The surface that this minibinder covers is made mostly of β-strands, where hydrophobic side chains lie among small polar ones, with a few charged residues and adjoining loops. It belongs to a DUF35 domain-containing protein from Pseudomonadota.

Target sequence: MATDTRFDGPGPDAQYLQALQERRLMLQHCEDCAAVRFPPALVCRACGSPRLQWRASPGLGSVYSLTTVRDRAGDYNVALVDLEGGARMMSRVEDVAPDAVRIGQRVRARIVAGEEPFVVFAPAEGDAP

Starting binder sequence: SRFRREHAAFYLLELVLEQLGAKDPTIDAWREGDKTIFKATTDKGQVVIVIADDKGLQLIIKN

Computed backbone of the complex, before any changes:
Amino acid sequence: MATDTRFDGPGPDAQYLQALQERRLMLQHCEDCAAVRFPPALVCRACGSPRLQWRASPGLGSVYSLTTVRDRAGDYNVALVDLEGGARMMSRVEDVAPDAVRIGQRVRARIVAGEEPFVVFAPAEGDAP
Amino acid sequence: SRFRREHAAFYLLELVLEQLGAKDPTIDAWREGDKTIFKATTDKGQVVIVIADDKGLQLIIKN
Repeated sequence: MATDTRFDGPGPDAQYLQALQERRLMLQHCEDCAAVRFPPALVCRACGSPRLQWRASPGLGSVYSLTTVRDRAGDYNVALVDLEGGARMMSRVEDVAPDAVRIGQRVRARIVAGEEPFVVFAPAEGDAP
Repeated sequence: SRFRREHAAFYLLELVLEQLGAKDPTIDAWREGDKTIFKATTDKGQVVIVIADDKGLQLIIKN
């Protein structure tokens, strides 16, 4: 722990964002227990290992849970998406009618570009109504 | 950020509902001023509320 170099250079949040700027969805995979982690961290929450390796994700997943937030400026959803290969991401589902999204619906990550990029999800091919 | 706090709040709500063994809970969510409120009512009448604002998250459970 004292001799590892995790703290040299950009932190895990910065590394994640840099990958998004390059249009890559990168997730941390624990070398010791194989858990896949999101959000980025310094150690594996499942086993405590500092040996987290970045690997690309195709961004395919399914909606684990979601709800609509009522807002005077316009309603939106908050979703939890389980990715194939592991990890649960917090995001929202776009390109769908607000009441058409279902638990279990197949979705694919889309990276929204900008100075602070982020991931949203949209229906995957074959799951469109 | 607000986006991150709202998502953390919803994640926390879902964890609590799983721990309570809730089946098909009714979830309502809305903005109130600078707060985002998530409220779930379980099939046993329990109420779980998570409030997200600029100070963090607040969890309230009523039986």

The binder meets this surface with its first helix and two strands. All structures and binding outcomes described here come from computation, and none has been measured. Each step makes one or more replacements in the best design so far, the incumbent, and is judged against it.

The first step, Phe10Ser/Arg31Ala, is strongly disfavored by the calculation. In the starting binder, Phe10 reaches from the helix to the target's Ser65, Leu66, Thr67, Val78, Ala79 and Leu80. Binder Arg31, on the first strand, shares a backbone hydrogen bond with target Arg70 and rests against Asp71. The variant cannot be placed reliably on the target. Losing the large ring is a plausible cause, but the two replacements are not separated here.

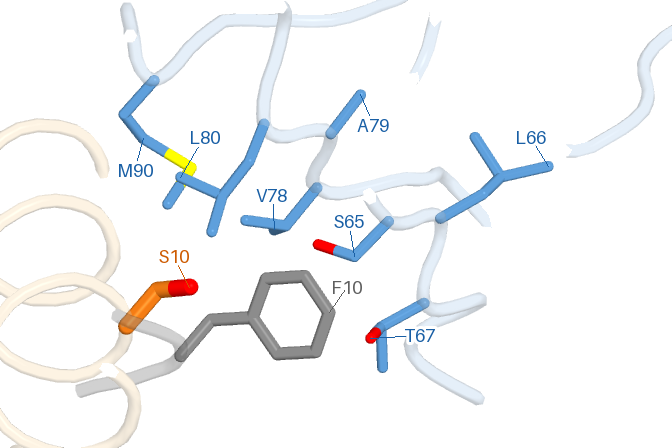
Phe10Ser beside target Ser65, Leu66, Thr67, Val78, Ala79 and Leu80, with the old side chain gray, the new one orange and target residues blue. These views use one predicted model apiece and draw its polar contacts as dashes; the text goes by what most predictions agree on, which may be fewer bonds.

Lys39Arg leaves the modelled interaction about the same. Neither side chain, on the binder's second strand, keeps a steady hold on the target. Elsewhere, binder Phe3 gains contact with target Arg92, while binder Asp28 loses its salt bridge to target Arg70. The starting design remains the incumbent.

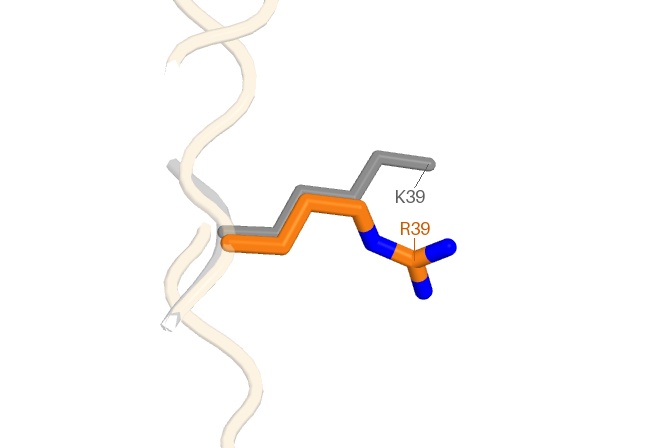
Lys39Arg, with no target residue near enough to be drawn.

With Glu14His, the modelled interaction gets stronger, and the variant becomes the incumbent. At this helix position, histidine does what glutamate does, hydrogen bonding to target Ser65 and lying against Ser65 and Leu80. A largely neutral ring may suit the neighboring leucine better than a carboxylate. A salt bridge also appears between binder Arg4 and target Glu116, and could contribute.

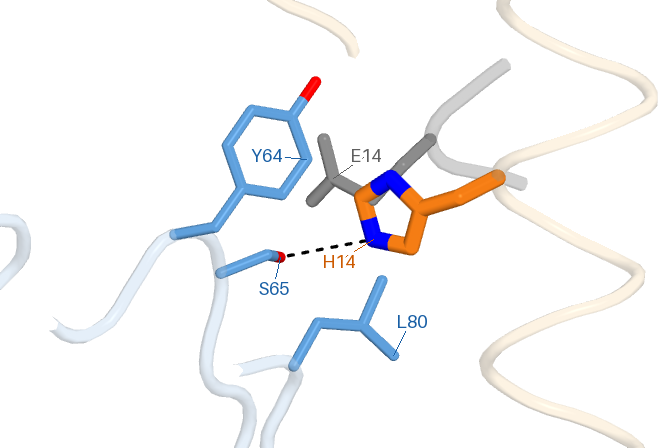
Glu14His with target Tyr64, Ser65 and Leu80.

Arg31Lys makes no real difference to the calculation and is not kept. Lysine preserves the contacts with target Val69 and Asp71 and the hydrogen bond to Arg70, which needs only backbone atoms. Binder Tyr11 and His14 pick up contacts with target Arg88 and Tyr64, respectively, while the binder's Arg4 salt bridge disappears.

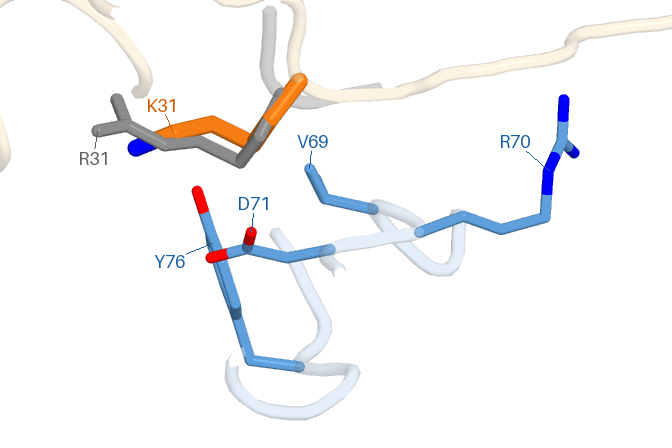
Arg31Lys near target Val69, Arg70, Asp71 and Tyr76.

Phe10Leu weakens the modelled interaction. Leucine still reaches target Val78 and Leu80, but lets go of Ser65, Leu66, Thr67 and Ala79. Other contacts vanish too, including binder Tyr11 with target Met90 and binder Phe38 with target Thr67. Hydrophobicity alone seems insufficient where a broad, flat ring can span neighboring strands.

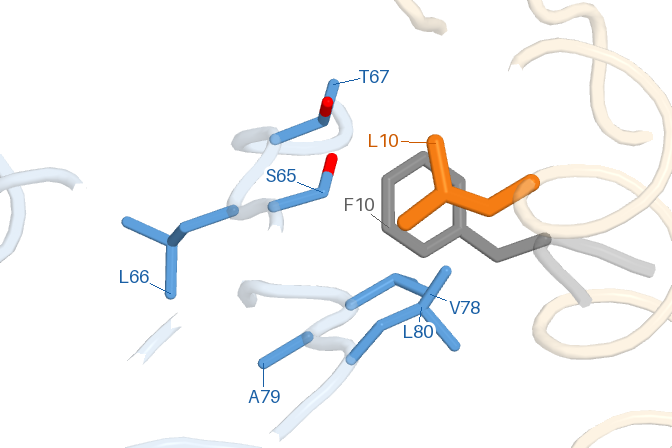
Phe10Leu against target Ser65 to Thr67 and Val78 to Leu80.

The calculation also disfavors His14Phe. Phenylalanine stays against target Ser65 and Leu80 and adds Tyr64, but it cannot form the hydrogen bond to Ser65. Both glutamate and histidine make that bond, which suggests that it is worth more here than the extra nonpolar contact.

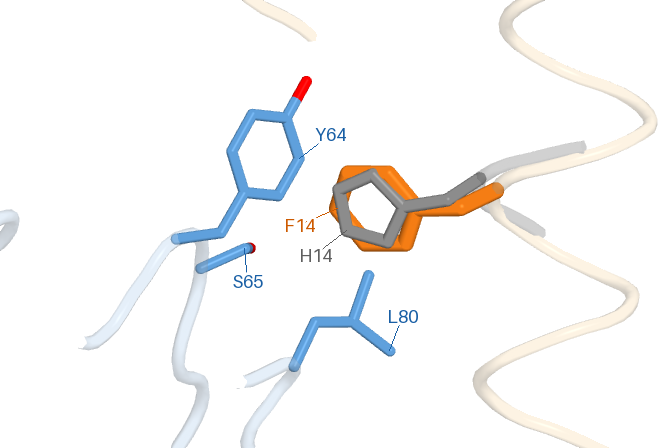
His14Phe beside target Tyr64, Ser65 and Leu80.

After Glu6Leu, the modelled interaction is weaker. Glutamate on the binder's helix both leans on target Tyr76 and hydrogen bonds to it, whereas leucine only leans on it. The missing bond probably accounts for the decline, which occurs despite a new salt bridge between binder Arg31 and target Asp71.

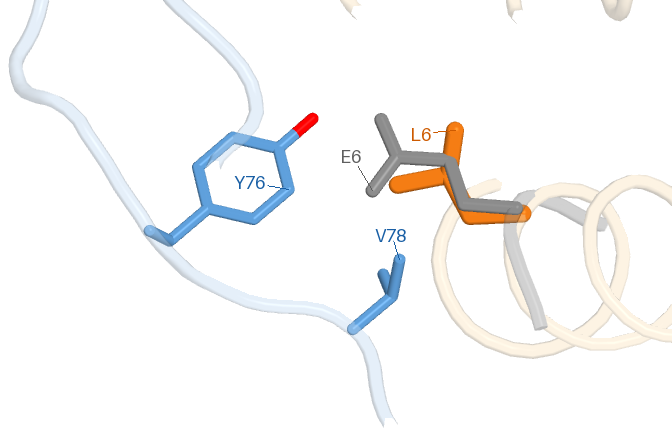
Glu6Leu with target Tyr76 and Val78.

His7Tyr is favored by the calculation and joins His14 in the incumbent. Both rings extend from the helix onto target Val78, Met90 and Ser91. Histidine hydrogen bonds to the backbone of Ser91, while tyrosine bonds to Arg92 in the same target loop. The larger ring may cover the nonpolar side chains better while still offering the loop a polar tip. Binder Phe3 also settles against target Tyr76.

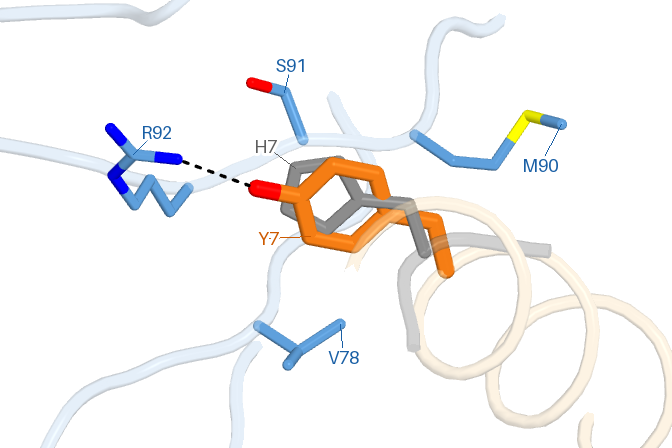
His7Tyr among target Val78, Met90, Ser91 and Arg92.

Next comes Tyr7Thr/Ala29Met, which is heavily disfavored and yields no dependable bound structure. Threonine is probably too short to take over the tyrosine's contacts. In the incumbent, binder Ala29 sits against target Val69 and pairs its backbone with that of Arg70, so methionine may crowd the meeting strands. Either replacement could be responsible.

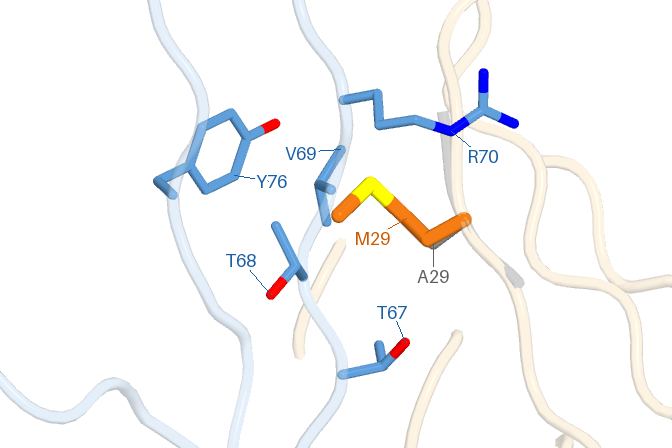
Ala29Met laid onto the incumbent's pose, near target Thr67 to Arg70 and Tyr76.

Tyr7Gln/Ala29Gln likewise makes the modelled interaction much weaker, leaving the binder's placement uncertain. Glutamine can hydrogen bond, but it offers no ring at binder position 7 and adds polar bulk beside target Val69 at position 29. Again, the two effects cannot be told apart.

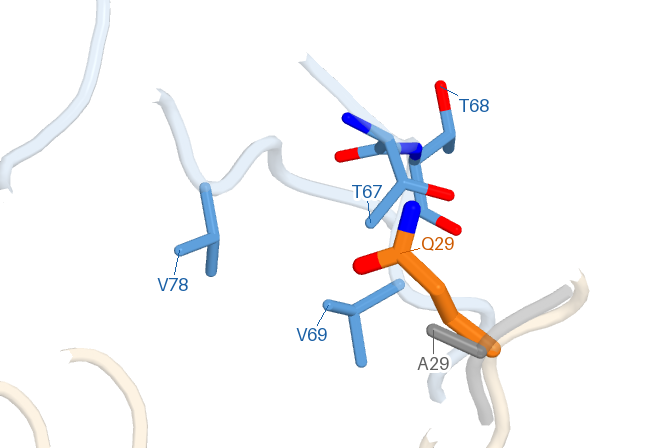
Ala29Gln superimposed on the incumbent's pose, with target Thr67, Thr68, Val69 and Val78.

Ala29Leu on its own is strongly disfavored by the calculation. No trustworthy complex emerges even though binder Tyr7 is retained, so this enlargement of residue 29 is enough to do the damage. Leucine would ordinarily suit a valine neighbor. The likely problem is space, since the backbones must approach closely for the bond to target Arg70.

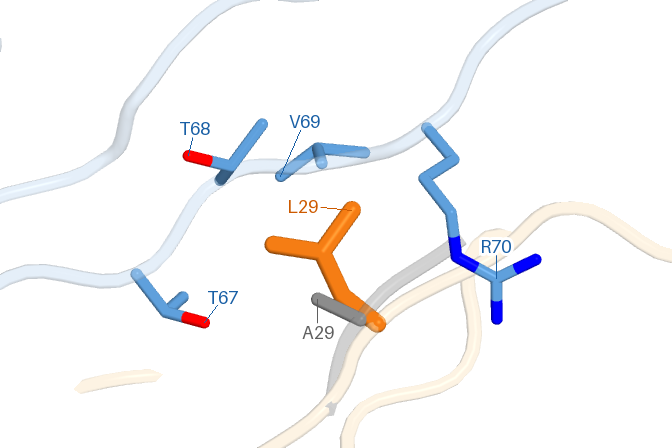
Ala29Leu placed on the incumbent's pose, alongside target Thr67 to Arg70.

Phe10Leu returns, now in the presence of binder Tyr7, and the modelled interaction gets much weaker. Leucine touches target Val78, Ala79 and Leu80 but again misses Ser65 through Thr67, and binder Phe38 parts from target Val78. In both backgrounds, the smaller side chain gives up the same target strand, supporting the idea that the ring's reach matters.

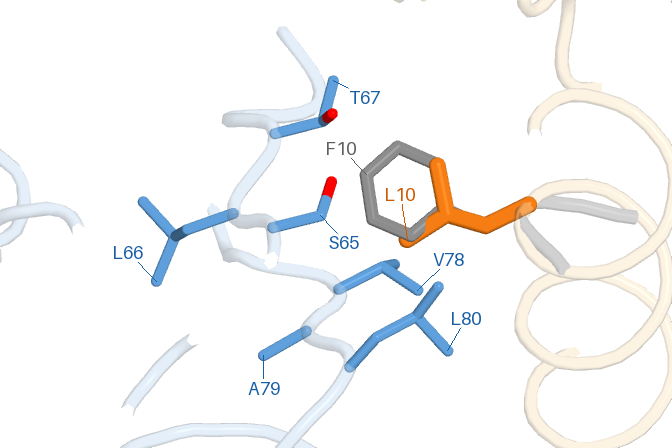
Phe10Leu with target Ser65, Leu66, Thr67, Val78, Ala79 and Leu80.

The calculation is essentially indifferent to Thr36Val. Threonine, on the binder's second strand, only grazes target Val69 and Tyr76, while the similarly shaped valine rests on Val69. Salt bridges also form from binder Asp28 and Arg31 to target Arg70 and Asp71, respectively. Added contacts evidently need not improve a prediction, and the incumbent keeps its threonine.

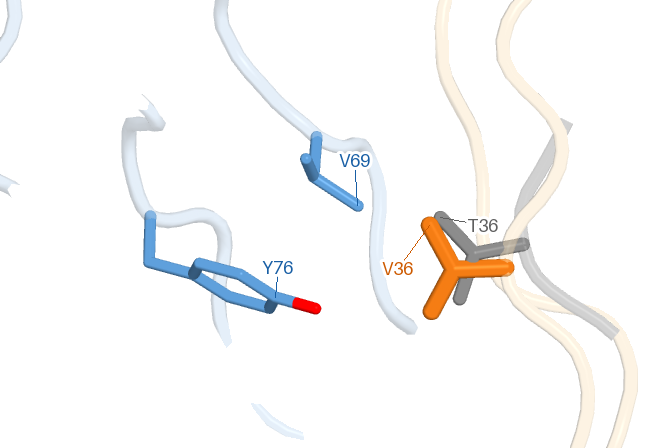
Thr36Val near target Val69 and Tyr76.

Phe3Val/Ile27Ser greatly weakens the modelled interaction. Valine loses the phenylalanine's contact with target Tyr76, and binder Tyr7 loses its hydrogen bond to target Arg92. On the binder's first strand, serine trades isoleucine's packing against target Thr67 for a hydrogen bond to it, along with backbone bonds to Leu66 and Thr68. These new bonds apparently cannot repay the losses, although neither replacement can be singled out.

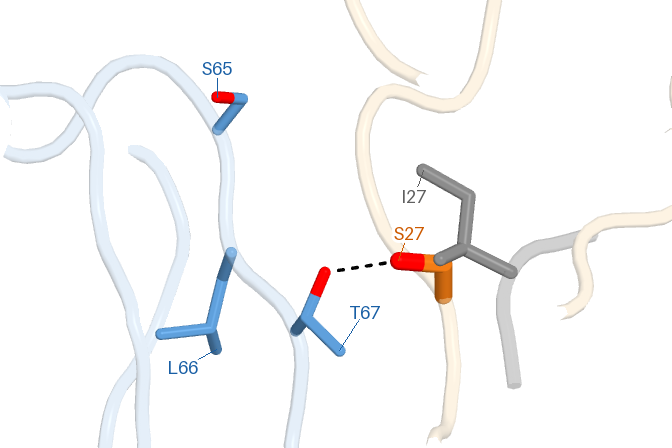
Ile27Ser beside target Ser65, Leu66 and Thr67.

Phe3Leu/Ala29Ile is also disfavored by a wide margin. Leucine merely brushes target Tyr76 and Arg92. Isoleucine keeps the contact with target Val69 and the backbone bond to Arg70, and adds Thr67, but binder Phe38 loses its hold on target Thr67, Val69 and Val78. Bulk at position 29 may displace Phe38, in keeping with the other enlargements there, though the change at position 3 may share the blame.

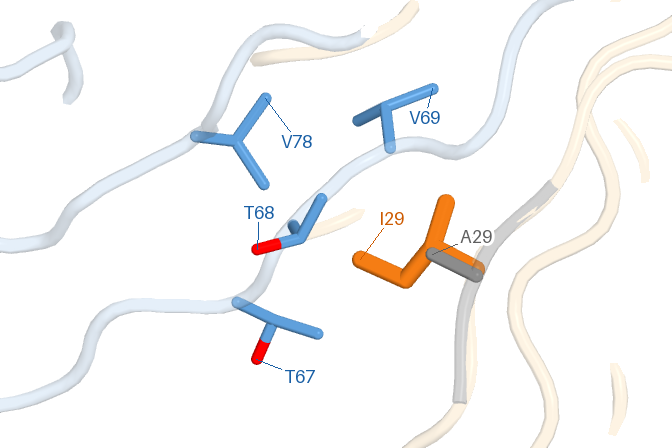
Ala29Ile among target Thr67, Thr68, Val69 and Val78.

With Phe3Arg/Lys39Arg, the modelled interaction gets stronger, and both replacements are carried forward. Binder Arg3 lies against target Tyr76 as phenylalanine does, and arginine's flat, charged end often suits an aromatic partner. Binder Tyr7 and Tyr11 gain packing against target Arg92 and Arg88, respectively. Binder Arg39 has no lasting contact and is neutral when tried alone in the starting design, so Arg3 is the likelier contributor. It does, however, put a positive charge near target Arg92, and the contacts do not fully explain the gain.

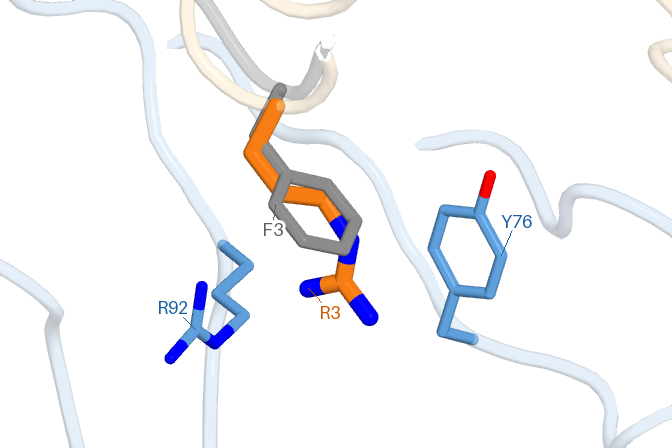
Phe3Arg with target Tyr76 and Arg92.

This incumbent, Phe3Arg/His7Tyr/Glu14His/Lys39Arg, is the best design overall. Its modelled interaction is far stronger than that of the starting binder, and its interface is predicted with confidence.

Final binder sequence: SRRRREYAAFYLLHLVLEQLGAKDPTIDAWREGDKTIFRATTDKGQVVIVIADDKGLQLIIKN

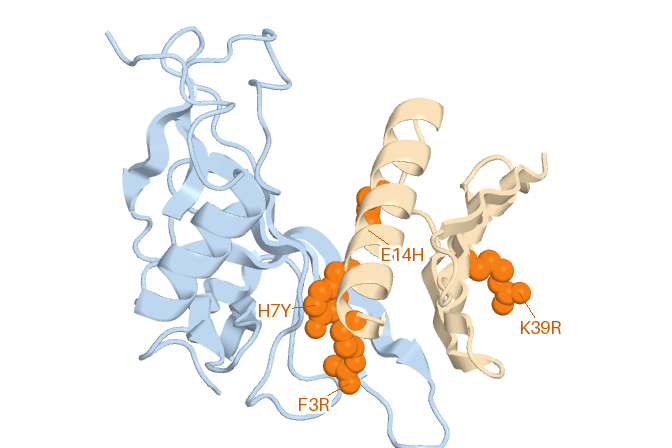
The whole final complex, with the target pale blue, the binder pale orange and the side chains that differ from the start as orange spheres.

Against this target, the predictions favor a helix that lays aromatic rings over the target's Val78, Leu80 and Met90. Binder position 10 does best with phenylalanine, which also reaches target Ser65 through Thr67, and position 7 with tyrosine, which adds a hydrogen bond to target Arg92. Binder Tyr11 shares this patch but is untested. Around these rings, the calculation prefers side chains that combine packing with polarity: His14 at target Ser65, and Glu6 and probably Arg3 at target Tyr76.

On the binder's strands, the favored designs keep a small alanine at position 29, backbone bonds from positions 29 and 31 to target Arg70, and the nonpolar packing of Ile27 and Phe38. Conservative replacements at binder positions 31, 36 and 39 change little on their own. The predictions argue against enlarging residue 29, shrinking residue 10, or exchanging the hydrogen bonds at positions 6 and 14 for purely hydrophobic contact.